Reshaping an antibody against a DUF4174 protein

The target is a DUF4174 domain-containing protein from Rhodobacterales: MSEFQWLKRPVVVFANSPADPRYVEQMQLINERLDVLADRDVVVITDTDPGARSAIRQKLRARDFMIVLISKEGTVVLRKPFPWDVRELSRSIDKLPLRQQEIRDRRDVLRR

The starting antibody Fv, numbered sequentially along each chain: VH: EVQLQQSGPELVQPGASVKISCKTSGYTSTGYEMHWVKQSHGKSLEWIGGISVGGGLTSYKQSFKDKATLTVDKSSSTAYMELNSLTSEDSAVYYCATGDGEYWGQGTLVTVSA VL: DILLTQSPAILSVSPGERVSFSCRASQSVERFVHWFQQRINGSPRLLIEYASLRESGIPSRFSGSGSGTDFTLTINSVESEDIADYYCQQEDLYTRTFGSGTKLEIK

Computed backbone of the complex, before any changes:
């Protein structure tokens, strides 16, 4: 997780099995708009094995299906127990102060 | 543009049931939640429950588990809340709202009178 | 369930004054608090989500702060259009809870 701080925005998808219908739906939603997520420096992390007791699962205390969006600063800024579409993920990201600065900086580079 | 349009006001007798609809337009995905909120005359907002539009999975405030039933029809983009065994305490305005409250319906007045 | 206590119940201020709304949770809710405005005869309107993230289209005079149990909505310079009821809402994973609200009045 710390390896992504200030570089990427993790979207972490937890389930108790890769066969969970919520997980299947979430991955379909994500895979349909990977370009939109990549533009926002999103990295998708999945964990469908609670028995592995991954550090991220323990830190975020996942017990069932859950999707989490983490800012570049490392703060949880969205946590939902049901599938969340890319439009809503993007809306949440686009409100973040650092995202606003990135948009402004990109515009300034293009003006050069 | 996302808009939520609720069904019109209801005047009902005690003991009856009512089913309120909330139609979403301008949204092309099922990856969101719909929440229902009660506001009695005298002002406080009270969360009733929510439903995952894609999967139909529900969560309820404990006090509403036996009062409200939430459903969704994905093909028509319409969410429903049914309130059963109505009493005067159920007289209120009921709102639907998406996700974190980004979009709200206009409210549906339910009046329960003898 | 988590309780949200909003205080005071009524704030009465003059135009141009700075006003702060208090919301206190009965246990830590991290940053999972949202703020809503409701004008008379209107539907609630999202102002701030996750304690401090201003919704698109909300004037910059509105800001939110706090984490854990104590949260504040601030209007830096109150305008007459800000007459409304203000609610905090906490988000648990599956459930939500609203505070009792604070009414803003302009003298």
């Amino acid at each position: 997780m710390s390896e992504f701080q200030w570089l990427k925005r993790p979207v972490v998808v937890f389930a108790n099995s890769p066969a969970d219908p919520r997980y299947v739906e979430q991955m379909q939603l994500i895979n349909e708009r990977l370009d939109v997520l990549a533009d926002r420096d999103v990295v998708v992390i999945t964990d469908t094995d609670p028995g592995a007791r991954s550090a991220i699962r323990q830190k975020l205390r996942a017990r069932d299906f859950m999707i989490v969006l983490i800012s570049k600063e490392g703060t949880v800024v969205l946590r939902k127990p049901f599938p969340w579409d890319v439009r809503e993920l993007s809306r949440s990201i686009d409100k973040l102060p650092l995202r606003q600065q990135e948009i402004r900086d990109r515009r300034d580079v293009l003006r050069r | 543009e996302v808009q939520l349009q609720q069904s019109g006001p209801e005047l009902v007798q005690p003991g009856a049931s009512v089913k309120i609809s909330c139609k979403t337009s301008g949204y092309t995905s099922t990856g969101y939640e719909m929440h229902w909120v009660k506001q009695s005359h005298g002002k406080s907002l009270e969360w009733i429950g929510g439903i995952s539009v894609g999967g139909g999975l529900t969560s309820y405030k404990q006090s509403f588990k036996d009062k409200a039933t939430l459903t969704v029809d994905k093909s028509s983009s319409t969410a429903y809340m049914e309130l059963n065994s109505l009493t005067s305490e159920d007289s209120a305005v009921y709102y639907c709202a998406t996700g974190d409250g980004e979009y709200w319906g206009q409210g549906t007045l339910v009046t329960v009178s003898a | 369930d988590i309780l949200l206590t909003q205080s005071p119940a009524i704030l009465s201020v003059s135009p141009g004054e700075r006003v702060s709304f208090s919301c206190r949770a009965s246990q830590s809710v991290e940053r999972f608090v949202h703020w809503f405005q409701q004008r008379i005869n209107g539907s609630p309107r999202l102002l701030i989500e996750y304690a401090s993230l201003r919704e698109s289209g909300i004037p910059s005079r509105f800001s939110g702060s706090g984490s854990g149990t104590d949260f504040t909505l601030t209007i830096n310079s109150v305008e007459s259009e800000d007459i409304a009821d203000y609610y905090c809402q906490q988000e648990d994973l599956y459930t939500r809870t609203f505070g009792s609200g604070t009414k803003l009045e302009i003298k």

All structures and binding changes here come from a computational model judging predicted interfaces, and none is measured.

Should we worry that heavy-chain G99N+Y103Q might wreck binding? No, it is predicted to enhance it. In CDR-H3, Gly99 only grazes the target's Trp84, whereas Asn99 rests against that ring and hydrogen-bonds to the target's Glu88. Gln103 gives up the tyrosine's faint touch on target Arg87. The asparagine is the likelier contributor, though the replacements arrive together. This mutant becomes the template, the running best on which the next is built.

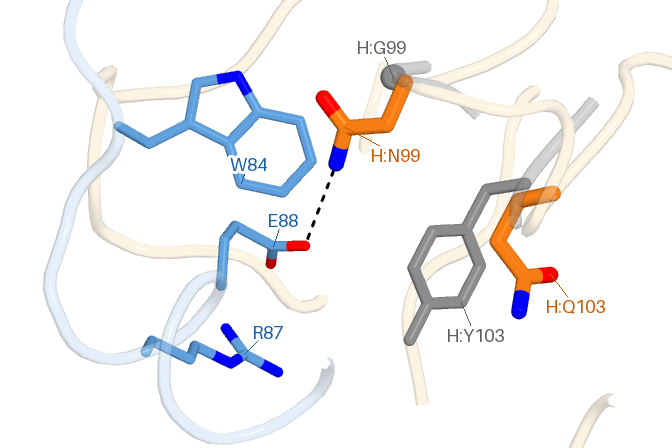
Heavy-chain G99N+Y103Q near target Trp84, Arg87 and Glu88, with old side chains gray, new ones orange and target residues blue. These views use one predicted model apiece and draw its polar contacts as dashes; the description keeps to bonds found in a majority of the models.

Is it true that heavy-chain G26A+L57I leaves binding unaffected? No, predicted binding drops, and the template stays. Position 26 in CDR-H1 makes no lasting contact either way, and Ile57 in CDR-H2 meets the target's Arg22 and Phe82 just as leucine does. The losses lie elsewhere, including heavy-chain Glu33's hydrogen bond to target Trp84, so the local contacts offer no explanation.

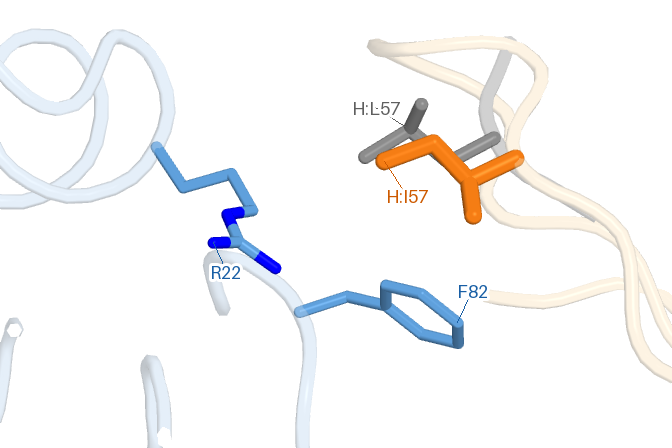
Heavy-chain L57I with target Arg22 and Phe82.

Does light-chain L93D make a better or a worse binder? A worse one, the model says. Leu93 in CDR-L3 nestles against the target's Met66, Arg79, Lys80 and Pro81. Aspartate trades all that for a salt bridge with target Arg63. Even among basic residues, then, a greasy side chain seems preferable here, probably because arginine and lysine have long hydrocarbon stems to cover. We keep the leucine.

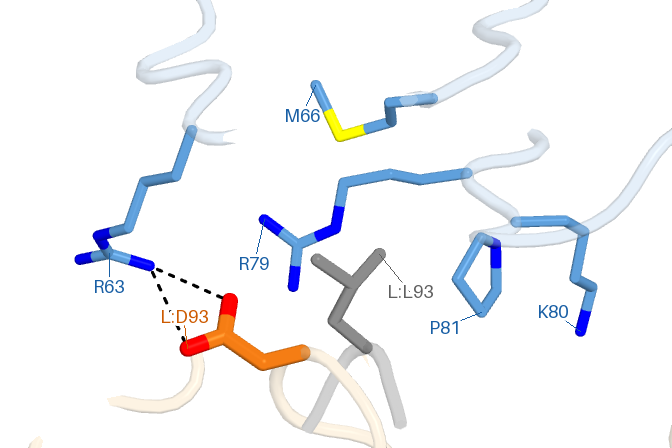
Light-chain L93D with target Arg63, Met66, Arg79, Lys80 and Pro81.

Is there reason to fear that heavy-chain S52L plus light-chain L53V harms binding? Yes, it is predicted to worsen, so neither is kept. Leu52 in CDR-H2 touches the target's Phe82, as serine already does. The shorter Val53 in CDR-L2 holds target Leu96 but loses Val77. Heavy-chain Tyr27 and Ser29 also lose their hydrogen bonds to target Asp85 as CDR-H1 contacts rearrange. Either replacement could be responsible.

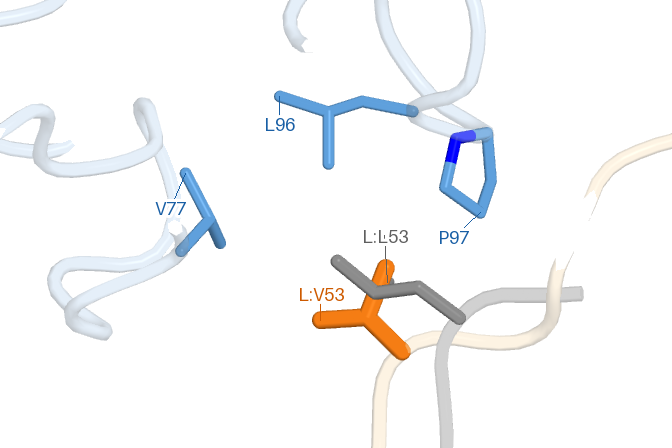
Light-chain L53V with target Val77, Leu96 and Pro97.

Would light-chain E30D leave binding as it is? Yes, essentially unaffected in the prediction. Glu30 in CDR-L1 forms a salt bridge with the target's Arg61, which the shorter aspartate loses. That bridge apparently contributes little, perhaps because water competes well for such charges. The template is unchanged.

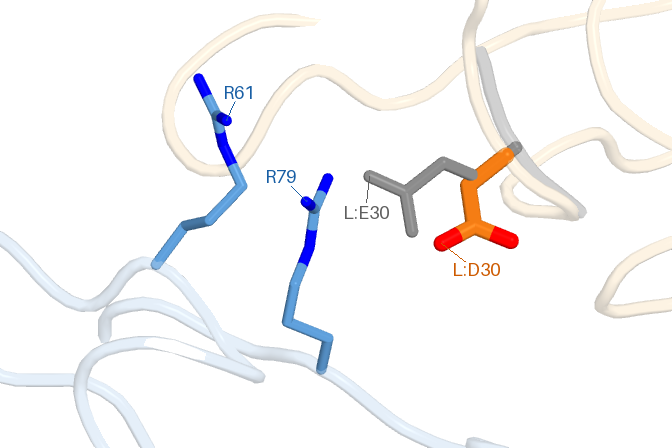
Light-chain E30D with target Arg61 and Arg79.

What about light-chain E30D+R31L, better or worse? Neither; predicted binding stays comparable. The bridge to target Arg61 goes again, and Leu31 skims the target's Thr75 as lightly as arginine does. Swapping a charge for a hydrocarbon presumably matters little where so little touches. We carry neither forward.

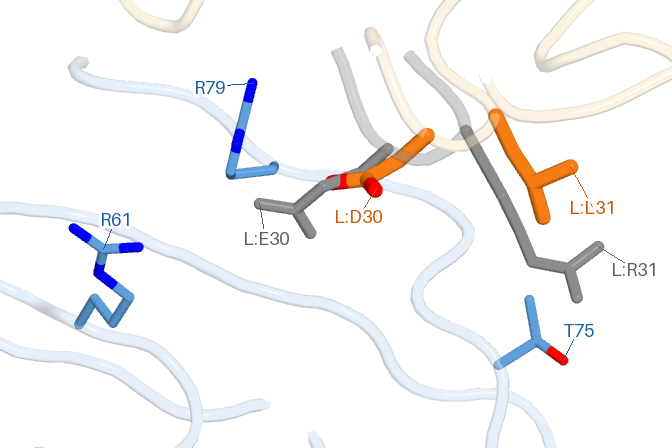
Light-chain E30D+R31L with target Arg61, Thr75 and Arg79.

Could heavy-chain G26A on its own damage binding? Yes, the model expects it to suffer. Ala26 gains a backbone hydrogen bond to the target's Arg87, where glycine has no stable contact. But hydrogen bonds disappear from heavy-chain Tyr27 to target Asp85, heavy-chain Glu33 to target Trp84, and light-chain Tyr50 to target Lys80. The loop may need glycine's backbone freedom, and this replacement could account for the drop with G26A+L57I. Gly26 stays.

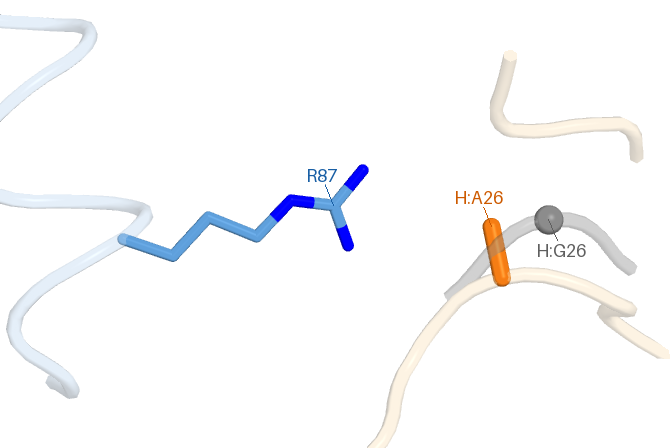
Heavy-chain G26A with target Arg87.

Can heavy-chain G31W go in without affecting binding? Yes, the computed outcome is about the same. Gly31 in CDR-H1 bonds backbone to backbone with the target's Asp85. Tryptophan preserves that bond, spreads over target Glu25, Leu29, Pro83, Trp84 and Asp85, and hydrogen-bonds to Glu25. However, heavy-chain Tyr27 and Ser29 lose their hydrogen bonds to Asp85, so gains and losses plausibly cancel. The template keeps glycine.

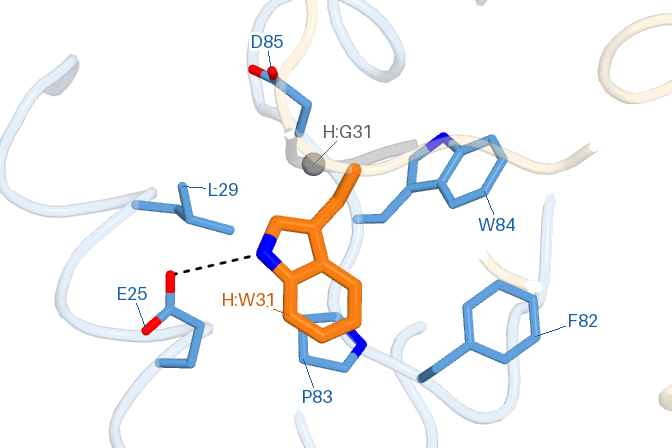
Heavy-chain G31W with target Glu25, Leu29, Phe82, Pro83, Trp84 and Asp85.

Does heavy-chain G55L give us a better or a worse binder? A better one, by prediction. Gly55 in CDR-H2 hardly reaches the target's Glu25, while leucine settles against target Arg22, Glu25 and Pro83. It probably helps by covering the proline ring and the stems of the charged residues without costing contacts elsewhere. This mutant is the new template.

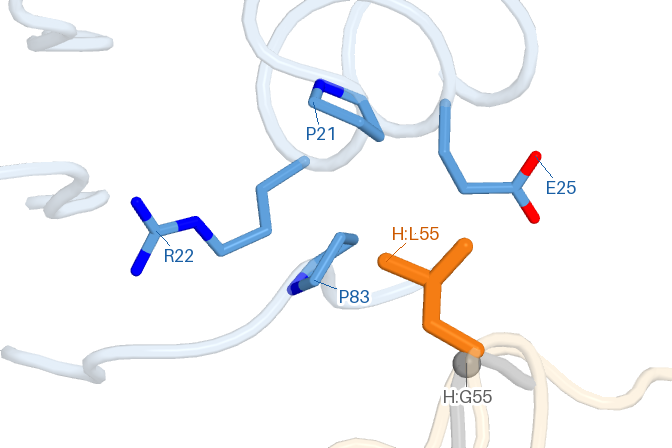
Heavy-chain G55L with target Pro21, Arg22, Glu25 and Pro83.

Should heavy-chain Y32A plus light-chain L53Y make us nervous about binding? No, the model suggests they leave it alone. In CDR-H1, Tyr32 brushes the target's Pro83, whereas Ala32 lies against target Trp84 and Glu88. Light-chain Tyr53 extends leucine's contacts with target Val77 and Leu96 to Thr75 and Pro97. Meanwhile heavy-chain Tyr27 loses its hold on target Arg87 and Glu88, which may offset the gains. Neither replacement is adopted.

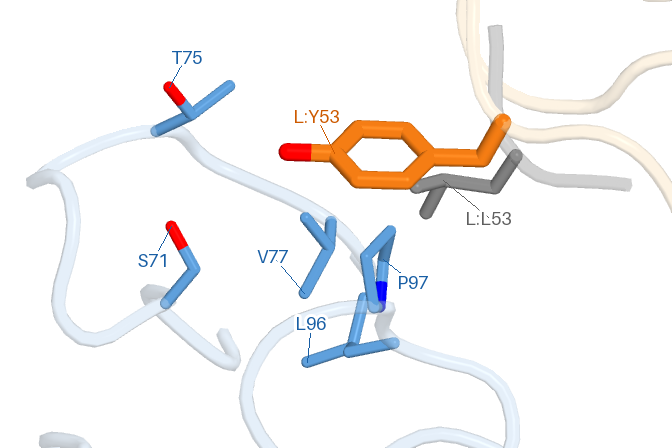
Light-chain L53Y with target Ser71, Thr75, Val77, Leu96 and Pro97.

Is binding indifferent to light-chain Y50A? No, it is predicted to rise. Tyr50 in CDR-L2 lies along the target's Val77 and Leu78 and hydrogen-bonds to Lys80 and the backbone of Arg79. Alanine retains only a glancing contact with Val77. Yet light-chain Phe32 now reaches target Leu78, and light-chain Glu30 forms a salt bridge with target Arg79. Removing the ring may let CDR-L1 sit better against this strand, although other contacts are lost too. We take this mutant as the template.

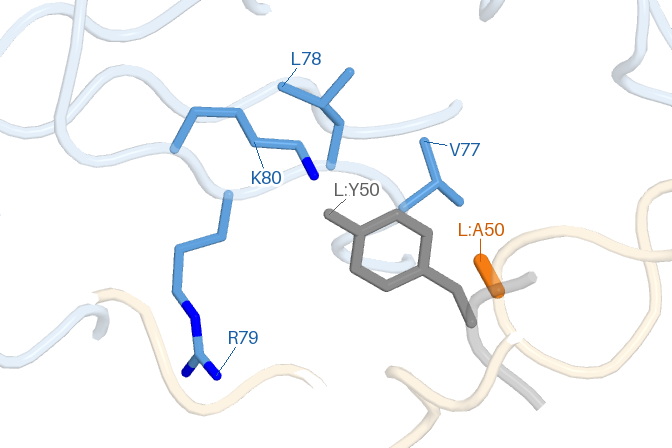
Light-chain Y50A with target Val77, Leu78, Arg79 and Lys80.

Which way does heavy-chain N99M plus light-chain E91W move the binder? Toward far worse predicted binding. Met99 touches the target's Trp84 and Glu88 but loses asparagine's hydrogen bond to Glu88. Trp91 in CDR-L3 leans on target Arg79 and Lys80, sacrificing glutamate's salt bridge with Lys80. Both likely leave a target charge less well satisfied, though we cannot divide the blame. The template stands.

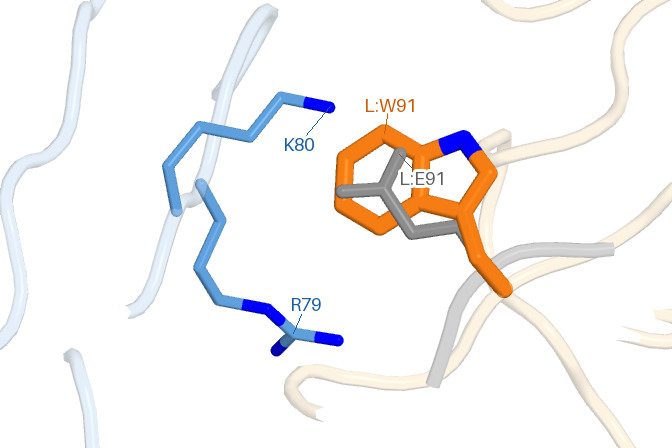
Light-chain E91W with target Arg79 and Lys80.

Might heavy-chain G31D+L57V wreck binding? Yes, it is predicted to worsen greatly, and both are discarded. Asp31 keeps the backbone bond to the target's Asp85 and touches target Leu29 and Pro83, but brings a negative charge next to target Glu25. Val57 holds target Phe82 while losing leucine's contact with Arg22. Since tryptophan is tolerated at 31, repulsion is a likelier culprit than size, but the shortened residue 57 may contribute.

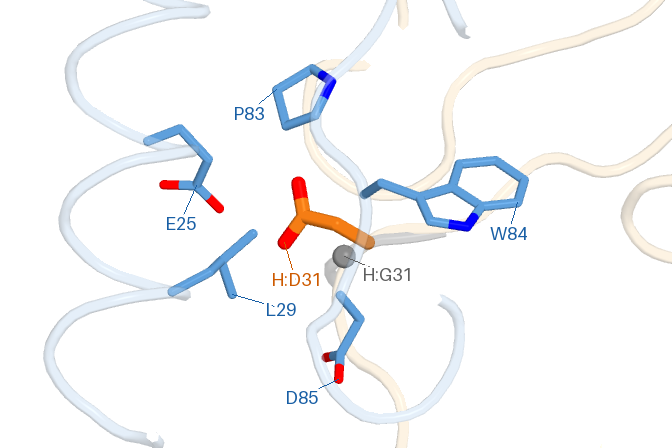
Heavy-chain G31D with target Glu25, Leu29, Pro83, Trp84 and Asp85.

Is it true that heavy-chain G31S+N99G makes no difference? No, computed binding falls. Ser31 touches the target's Leu29 but loses the backbone bond to Asp85. Returning to Gly99 removes the hydrogen bond to target Glu88 and most of the contact with Trp84. This fits a useful role for Asn99 without isolating it. The template remains as it was.

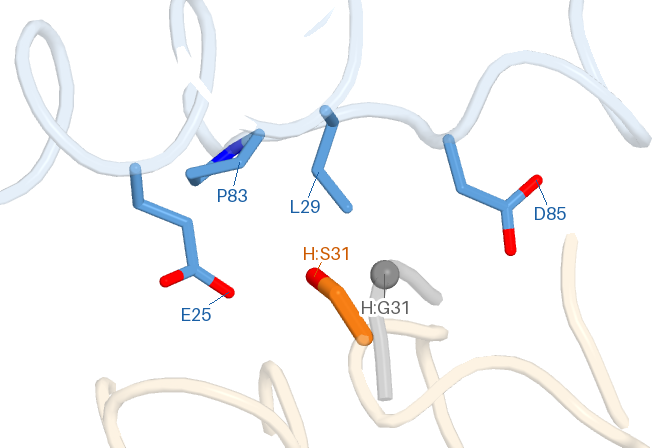
Heavy-chain G31S with target Glu25, Leu29, Pro83 and Asp85.

Does heavy-chain S52I turn this into a better or a worse binder? A far worse one, according to the model. Like serine, isoleucine touches the target's Phe82. Despite some new contacts elsewhere, heavy-chain Tyr27 and Gly31 lose their hydrogen bonds to target Asp85. Bulk here may push CDR-H1 out of place, which also fits the mutant carrying S52L. Serine stays.

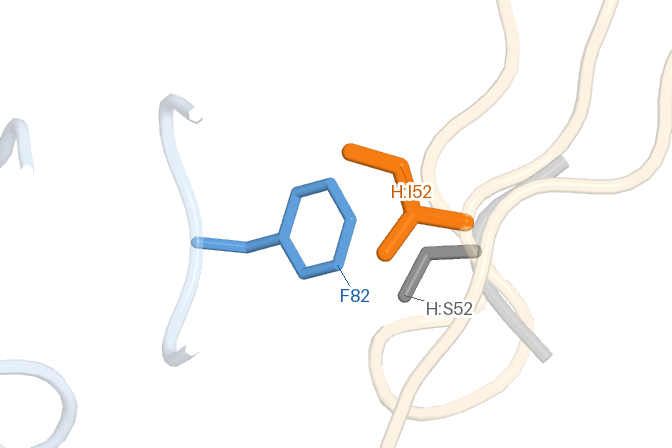
Heavy-chain S52I with target Phe82, the old binder laid onto the new pose.

The best design overall carries heavy-chain G55L+G99N+Y103Q and light-chain Y50A, and is predicted to bind far better than the start, with a confidently modelled interface: VH: EVQLQQSGPELVQPGASVKISCKTSGYTSTGYEMHWVKQSHGKSLEWIGGISVGLGLTSYKQSFKDKATLTVDKSSSTAYMELNSLTSEDSAVYYCATNDGEQWGQGTLVTVSA VL: DILLTQSPAILSVSPGERVSFSCRASQSVERFVHWFQQRINGSPRLLIEAASLRESGIPSRFSGSGSGTDFTLTINSVESEDIADYYCQQEDLYTRTFGSGTKLEIK

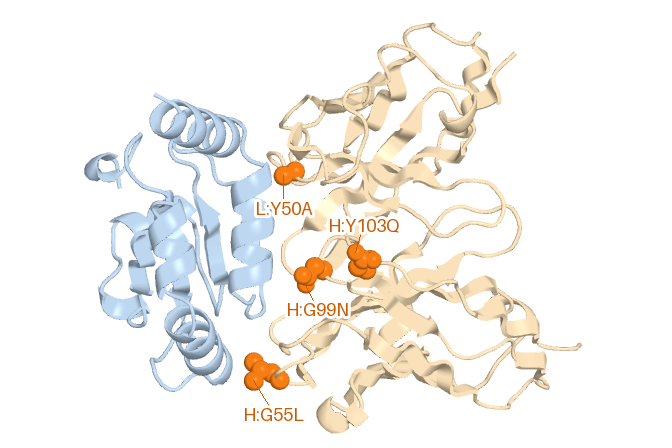
The whole final complex, target pale blue and binder pale orange, with side chains that differ from the start as orange spheres.

So what does this target want? Along its stretch from Phe82 to Glu88, the predictions favor hydrogen-bonding partners: heavy-chain Tyr27, Ser29 and the Gly31 backbone for target Asp85, heavy-chain Glu33 for target Trp84, and heavy-chain Asn99 beside target Trp84 and Glu88. They favor leucines at heavy-chain 55 and 57 over the target's Arg22, Phe82 and Pro83, and at light-chain 93 against its Met66 and Pro81. Light-chain Phe32 covers the target around Leu78, with a small residue preferred at light-chain 50. Acidic partners stay in place for the target's lysines: heavy-chain Asp100 and light-chain Glu91 for Lys80, and light-chain Glu49 and Glu55 for Lys95.

The predictions argue against bulk at heavy-chain 52, alanine at heavy-chain 26 and aspartate at light-chain 93. Less certainly, because those replacements come in pairs, they discourage an acid facing target Glu25 and the exchange of polar partners of target Lys80 and Glu88 for hydrophobic ones. They favor added surface where it leaves the existing hydrogen bonds intact.